The target is a DUF6471 domain-containing protein from Acidovorax.

Target sequence: MNSGSDDVNALARDQVRRALTAAKNDKRWGWQEVSELLTELGIDQTPNNLTTKQSRGAFKASDFLLLLRSMGVTQLDLSTLEIPGLAPATRKVEANKKARLTKPG

Starting binder, a nanobody numbered sequentially along its chain: QVQLVESGGGLVRTGGSLRLSCAASGSTSGLLFMKWYRQAPGLQREWIATIYRSGSRDYASSVEGRFTGSRENEETVYLYLNNLEPEDTAVYYCEVYILTTAESYWGQGTQVTVSS

Computed backbone of the complex, before any changes:
């Protein structure tokens, strides 16, 4: 019997992987740059360790937040994480407010 | 608040050498990476080297063994271009990443022309 908890955890780990991949790609960085950034913050992680953690989606929450923030990410949009059994992340009223997209200057 | 100045470009014959310099000034606290790129006319900008704050260096395979980066201090890096070929002709750009602003900054470039 397959466990639904494994499927939900996989969704969350995939969100972690996607968030860090997007931040890294926006900077056009490899894991060597990420490793050097962490070293500046006093965190010793080799590129190999980071690659392993990324493939598993298995960063400590504090490290994940530090990495995103250090790469200039100031918001994490959880609305792209839809979990079976939870209310949809985006309600129709809130989605209608975004129909007129305007970029702030 | 951050200014980058590349220098050291010029005209050189095949087999010659040049030293490029990239100097950052202004609000450079937290300067983490200094990177070199080049762009030949009509081509995409190509990454060629990264010099890290630690002094570590990475190179594109197209230049490895011929180009050497070094860090003079926290705000200045050099790129030694050796054994130059006409295909190395390009504008060479420096990019810096500054941790305290989480942004990259670019210089205006320095021209390298390699004649046969």
């Amino acid at each position: 019997m397959n466990s639904g908890s494994d499927d939900v955890n996989a969704l969350a780990r995939d969100q972690v992987r996607r968030a860090l991949t997007a931040a890294k790609n926006d900077k056009r960085w490899g894991w060597q740059e990420v490793s050097e950034l962490l070293t500046e913050l006093g965190i010793d992680q080799t590129p190999n360790n980071l690659t392993t953690k990324q493939s598993r989606g298995a960063f400590k929450a504090s490290d994940f937040l530090l990495l995103l923030r250090s790469m200039g990410v100031t918001q994490l949009d959880l609305s792209t994480l839809e979990i079976p059994g939870l209310a949809p992340a985006t309600r129709k009223v809130e989605a209608n407010k975004k129909a007129r997209l305007t970029k702030p200057g | 608040q951050v200014q980058l100045v590349e220098s050291g470009g010029g005209l050189v014959r095949t087999g010659g050498s040049l030293r490029l310099s990239c100097a950052a000034s202004g609000s450079t606290s937290g300067l983490l990476f200094m990177k070199w790129y080049r762009q030949a006319p009509g081509l995409q900008r190509e990454w060629i080297a990264t010099i890290y704050r630690s002094g570590s260096r990475d190179y594109a395979s197209s230049v490895e063994g011929r180009f050497t980066g070094s860090r003079e201090n926290e705000e200045t890096v050099y790129l030694y271009l050796n054994n130059l070929e006409p295909e190395d002709t390009a504008v060479y750009y420096c990019e810096v990443y500054i941790l305290t602003t989480a942004e990259s900054y670019w210089g205006q470039g320095t021209q390298v022309t390699v004649s046969s």

All structures and binding changes described here are a computational model's predictions, not experimental observations.

## Candidate 1

What do Y52->V and R53->K do together in the binder's CDR2?

They are predicted to weaken binding greatly, so the starting design remains the incumbent. In that design, Y52 lies against target Q32, E33 and E36, while R53 forms a salt bridge with target E40. The candidate cannot be placed reliably on the target. Lysine keeps the positive charge, which makes the lost ring the likelier cause, but the pair does not separate the two effects.

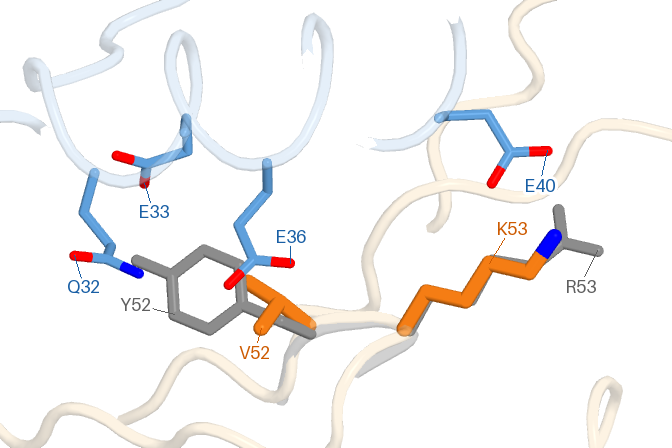
Y52->V and R53->K laid onto the earlier pose, with old side chains gray, new ones orange, and target Q32, E33, E36 and E40 blue. Each close-up shows one of several predicted models, with close polar atoms joined by dashes; the text follows the consensus of the predictions, so the two can differ.

## Candidate 2

How does R57->T, further along CDR2, compare with the incumbent?

Predicted affinity is essentially unchanged, and the change is not kept. Neither side chain makes lasting contact with the target, which probably explains the indifference. Binder S54 loses its hydrogen bond to target E36 at no evident cost.

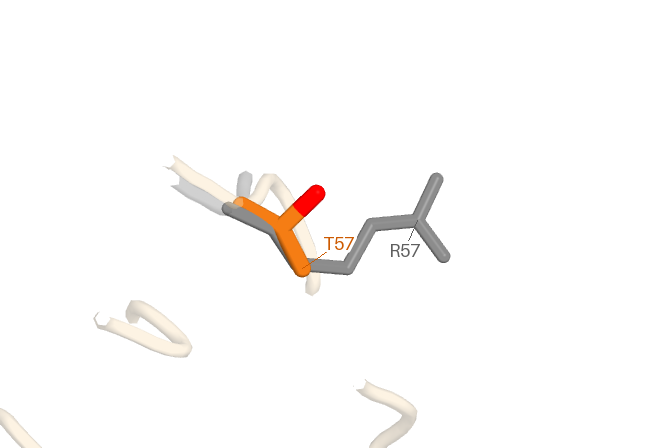
R57->T, with no target residue near enough to draw.

## Candidate 3

What follows from L99->I in CDR3?

Predicted binding is stronger, and this candidate becomes the incumbent. Isoleucine touches target L37 and E40, just as leucine does. Nearby, contact with target E36 passes from binder F33 to binder L32. Branching closer to the backbone may let the loops settle more snugly, though the contacts alone do not explain the gain.

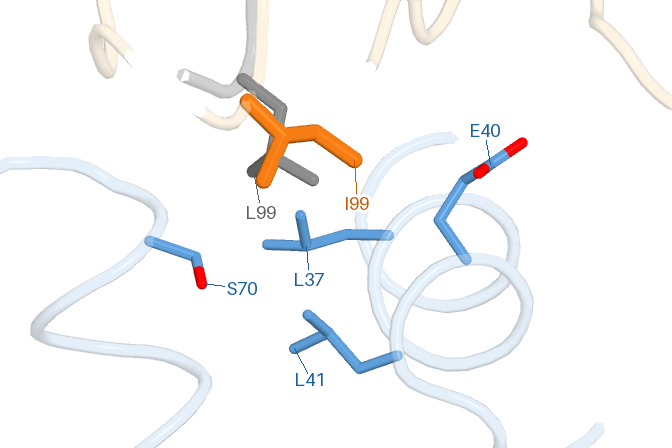
L99->I beside target L37, E40, L41 and S70.

## Candidate 4

With I99 in place, what does F33->M do in CDR1?

It leaves predicted binding about the same, and the incumbent stays. Methionine meets target W29 and E33 as the phenyl ring does, suggesting that a long, flexible, nonpolar side chain can cover much the same surface.

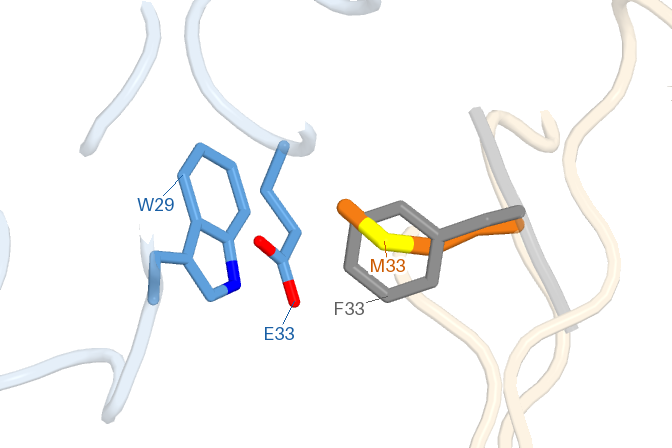
F33->M next to target W29 and E33.

## Candidate 5

And F33->L, at the same position?

This candidate is a poorer predicted binder and is set aside. Leucine still reaches target W29 and E33, and binder I99 even gains contact with target L41, so the contacts do not account for the loss. Perhaps a short, forked side chain fits against tryptophan less well than a flat ring or a pliable methionine.

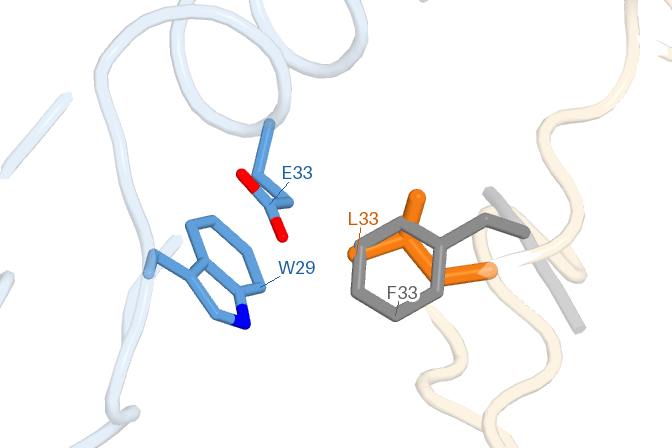
F33->L with target W29 and E33.

## Candidate 6

What happens with Y52->N alone in CDR2?

Predicted affinity decreases sharply, and the incumbent keeps Y52. Tyrosine spans target Q32, E33 and E36, whereas the asparagine version finds no dependable binding arrangement. A small polar amide probably cannot replace the broad surface that a ring lays along this target helix.

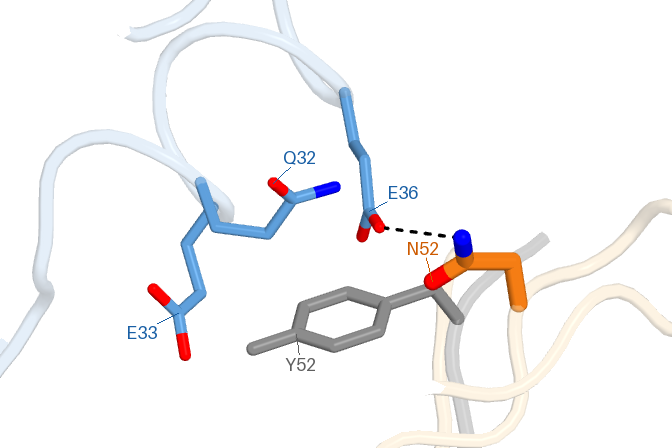
Y52->N near target Q32, E33 and E36.

## Candidate 7

How does the binder fare with Y52->R?

It is predicted to bind more weakly, so the change is dropped. Arginine retains the contacts with target Q32, E33 and E36 and adds a salt bridge to E33. Elsewhere, binder R53 no longer nestles against target E40, binder Y97 loses touch with target K27, and contact with target E36 shifts from binder L32 back to F33. The new charge pair apparently fails to make up for the missing ring and these disturbances.

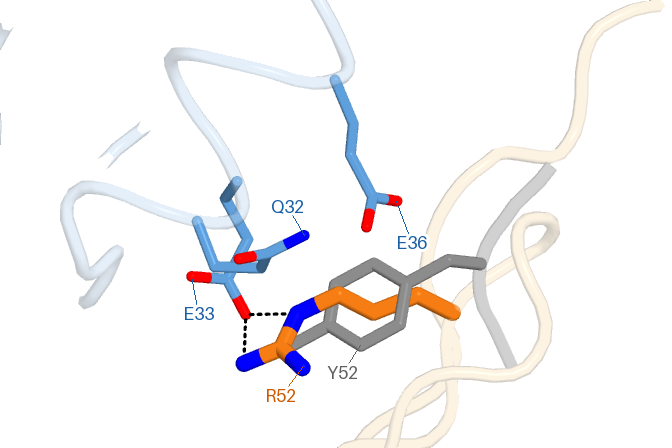
Y52->R alongside target Q32, E33 and E36.

## Candidate 8

What is the effect of S56->L in CDR2?

The change is predicted to weaken binding, and the incumbent stands. Serine has no consistent target contact, while leucine reaches target Q32, and binder Y52 gains a hydrogen bond to target E33. These additions do not explain a loss. One possibility is that a greasy side chain is poorly suited to this polar edge of the site.

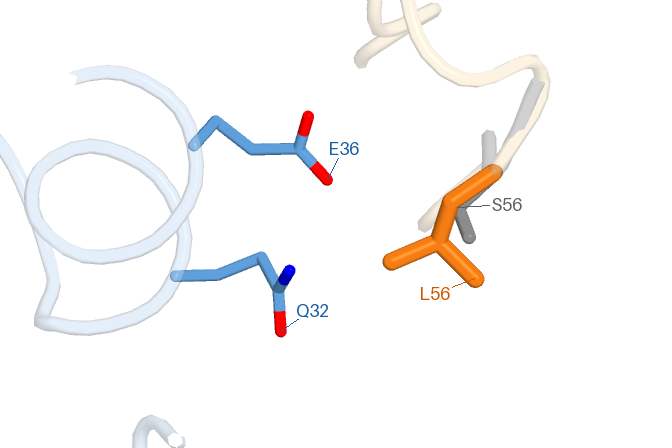
S56->L near target Q32 and E36.

## Candidate 9

What comes of combining F33->L in CDR1 with Y52->R in CDR2?

Predicted binding is much weaker, and neither change is kept. L33 retains contact with target W29 and E33, while R52 touches target Q32 and E36 and forms a salt bridge with E33. Binder K35, however, loses its own bridge to E33 and bonds to the backbone of target R28. Binder Y37 and E95 also engage R28, and the backbone of binder A102 loses its hydrogen bond to target K27. Two individually unfavorable changes seem to shift the interface into a poorer arrangement.

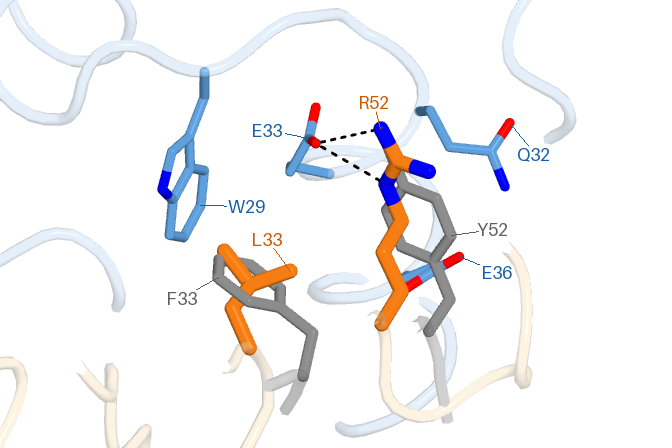
F33->L and Y52->R with target W29, Q32, E33 and E36.

## Candidate 10

What about Y52->Q in CDR2 together with Y97->R in CDR3?

The result is a far poorer predicted binder with no trustworthy placement, and the incumbent is retained. There, Y97 rests against target K27 and W29 and hydrogen-bonds to the backbone of target S70. Arginine would bring positive charge near K27, while glutamine removes the ring covering target Q32, E33 and E36. Either could be responsible.

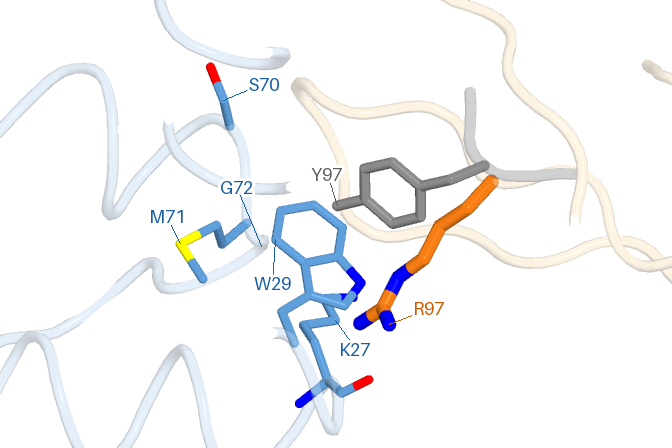
Y97->R laid onto the earlier pose, among target K27, W29, S70, M71 and G72.

## Candidate 11

How do S56->G in CDR2 and Y97->S in CDR3 work out?

Predicted affinity decreases steeply, and both are discarded. No convincing complex emerges. S56 has no regular target contact to lose, but serine at 97 is probably too short to reach target K27, W29 and S70 as tyrosine does. That points toward Y97, although glycine could also loosen CDR2.

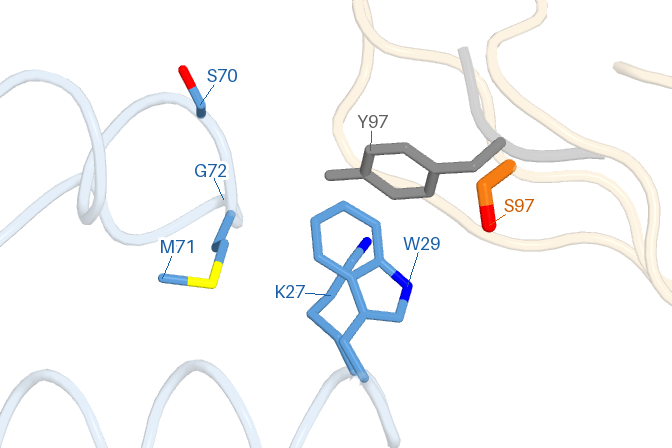
Y97->S with target K27, W29, S70, M71 and G72.

## Candidate 12

What do the neighboring CDR1 changes L32->I and F33->A produce?

This candidate is predicted to bind far more weakly and goes no further. In the incumbent, L32 touches target W29, E36 and L37, and F33 touches target W29 and E33. The candidate has no well-defined position on the target. Reshaping one side chain and shortening the other plausibly strips the cover from W29, though the share of each is unknown.

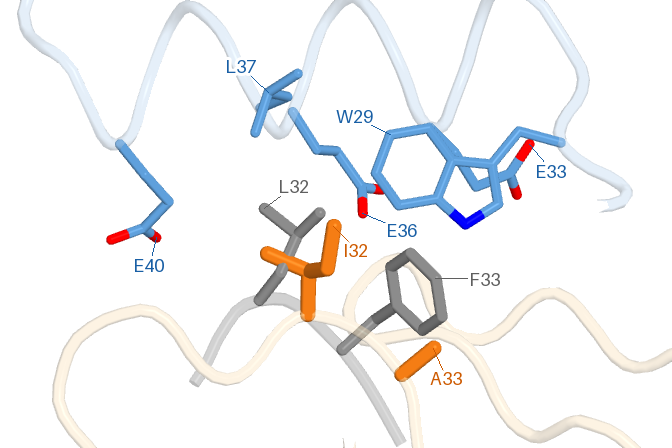
L32->I and F33->A facing target W29, E33, E36, L37 and E40.

## Candidate 13

What does S56->R do in CDR2?

It is predicted to strengthen binding, giving a new incumbent that carries R56 and I99. Arginine reaches target Q32, which serine does not. Leucine reaches it too, yet lowers predicted affinity, so contact alone is insufficient. Arginine's charged tip may better suit a polar edge near acidic target E36, although no salt bridge appears.

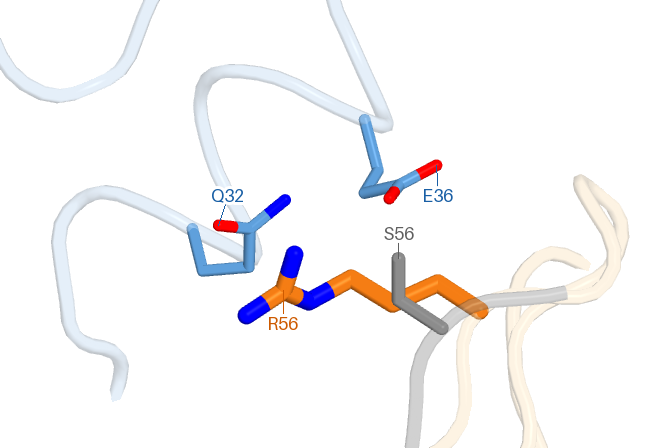
S56->R beside target Q32 and E36.

## Candidate 14

From this incumbent, where do Y52->N and R56->Q in CDR2 lead?

They make predicted binding much weaker, and the incumbent holds. The changes replace the ring over target Q32, E33 and E36 and the arginine beside Q32, and the binder's placement becomes uncertain. Y52->N causes a large predicted loss by itself in candidate 6, so this result says little about glutamine at 56.

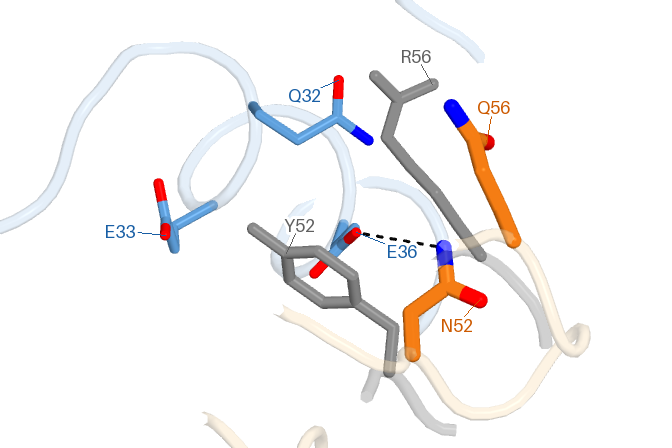
Y52->N and R56->Q near target Q32, E33 and E36.

## Candidate 15

How does L32->R in CDR1 compare?

Predicted affinity decreases greatly, so leucine stays. Arginine exchanges the contacts with target W29, E36 and L37 for a salt bridge with target E40, while binder I99 loses its contact with E40. The nonpolar patch formed by W29 and L37 appears to matter more than an added charge pair.

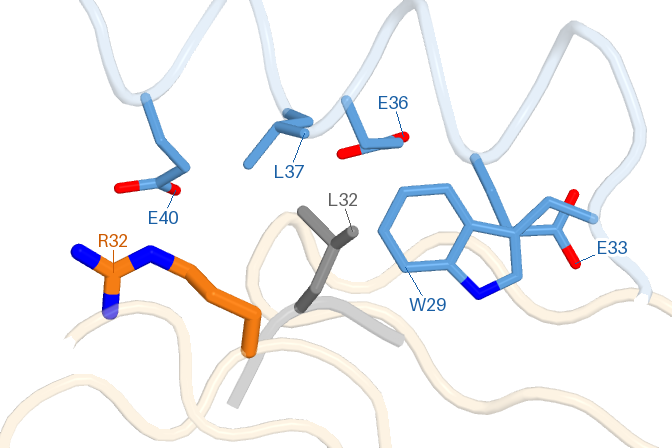
L32->R among target W29, E33, E36, L37 and E40.

## Candidate 16

What results from S54->N in CDR2?

The candidate is a poorer predicted binder and is not adopted. Asparagine hydrogen-bonds to target E36 just as serine does. Binder R56 also gains a hydrogen bond to target Q32, and binder I99 reaches target L41. The contacts leave the decline unexplained, though the larger amide may fit less comfortably here.

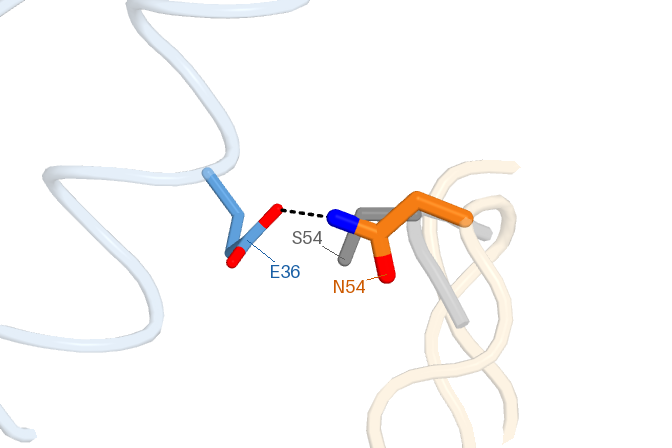
S54->N next to target E36.

## Candidate 17

What happens when F33->Y in CDR1 accompanies Y52->F in CDR2?

Predicted affinity increases, and the candidate becomes the incumbent with both changes. Y33 keeps the contacts with target W29 and E33 and adds a hydrogen bond to W29. F52 still covers target Q32, E33 and E36, suggesting that the ring matters more there than the hydroxyl. Binder R53 sits less closely against target E40 but keeps its salt bridge. The new hydrogen bond is a plausible contributor, but neither change is tested alone.

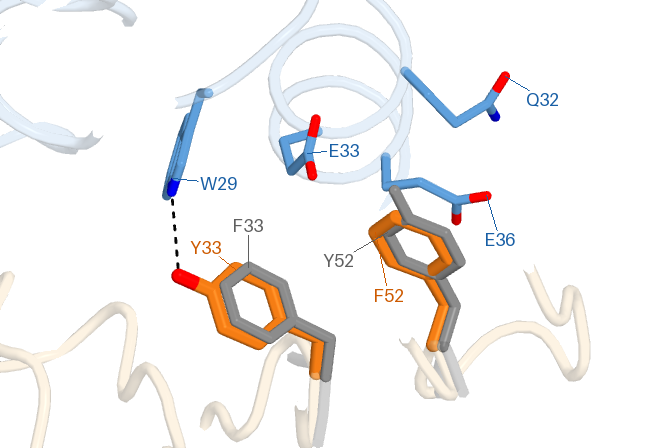
F33->Y and Y52->F with target W29, Q32, E33 and E36.

## Candidate 18

On that background, what is the effect of L32->Y in CDR1?

It is predicted to weaken binding severely and is rejected. Leucine fits against target W29, E36 and L37, but with tyrosine no reliable complex is found. The bulkier, polar-tipped ring may crowd this spot, which, alongside the arginine result, suggests a preference for a compact nonpolar side chain.

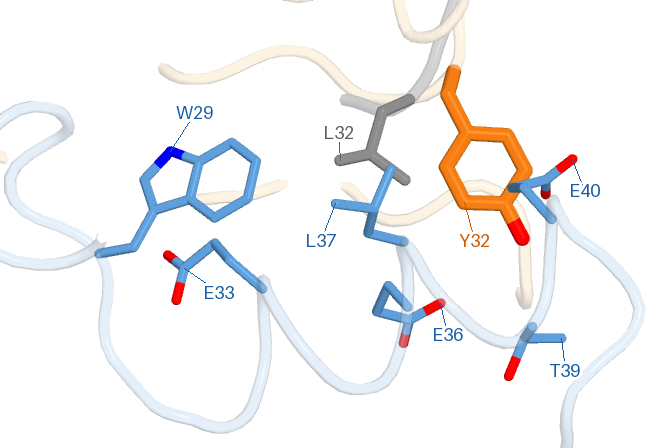
L32->Y laid onto the earlier pose, near target W29, E33, E36, L37, T39 and E40.

## Candidate 19

How does S54->D in CDR2 turn out?

Predicted binding is far weaker, and the incumbent keeps serine. S54 hydrogen-bonds to target E36, whereas the aspartate version cannot be positioned with confidence. Charged aspartate cannot donate that bond and would face another negative charge, so repulsion is a likely cause.

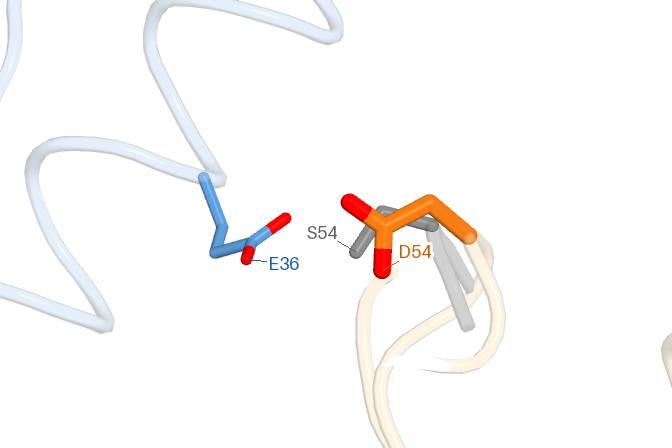
S54->D laid onto the earlier pose, beside target E36.

## The resulting design

Candidate 17 is the best overall. It carries F33->Y, Y52->F, S56->R and L99->I and is predicted to bind much more tightly than the starting nanobody, with moderate confidence in the modelled interface.

Final sequence: QVQLVESGGGLVRTGGSLRLSCAASGSTSGLLYMKWYRQAPGLQREWIATIFRSGRRDYASSVEGRFTGSRENEETVYLYLNNLEPEDTAVYYCEVYIITTAESYWGQGTQVTVSS

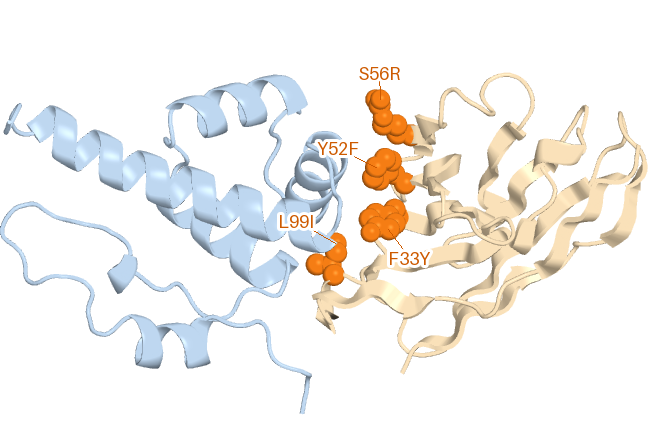
The whole final complex, with the target pale blue, the binder pale orange, and side chains that differ from the start as orange spheres.

## What this target wants

The predictions favor a binder that covers target W29 and L37 with closely fitting nonpolar and aromatic side chains. That means leucine at binder position 32, isoleucine at 99 and a ring at 33, where methionine is also tolerated. Binder Y97 links target K27, W29 and the S70 backbone and seems worth keeping, though it is only replaced alongside other changes.

Along the target's acidic helix face, the predictions favor an aromatic ring at binder position 52, best as F52 paired with Y33. Around it, binder K35 and R53 pair with target E33 and E40 respectively, the small hydroxyl of binder S54 bonds to target E36, and binder R56 rests against target Q32.

They disfavor arginine or tyrosine at binder position 32, leucine at 33 or 56, loss of the ring at 52, and asparagine or especially aspartate at 54. An extra salt bridge is not expected to help when it costs the close fit of the binder's L32 or its ring at 52.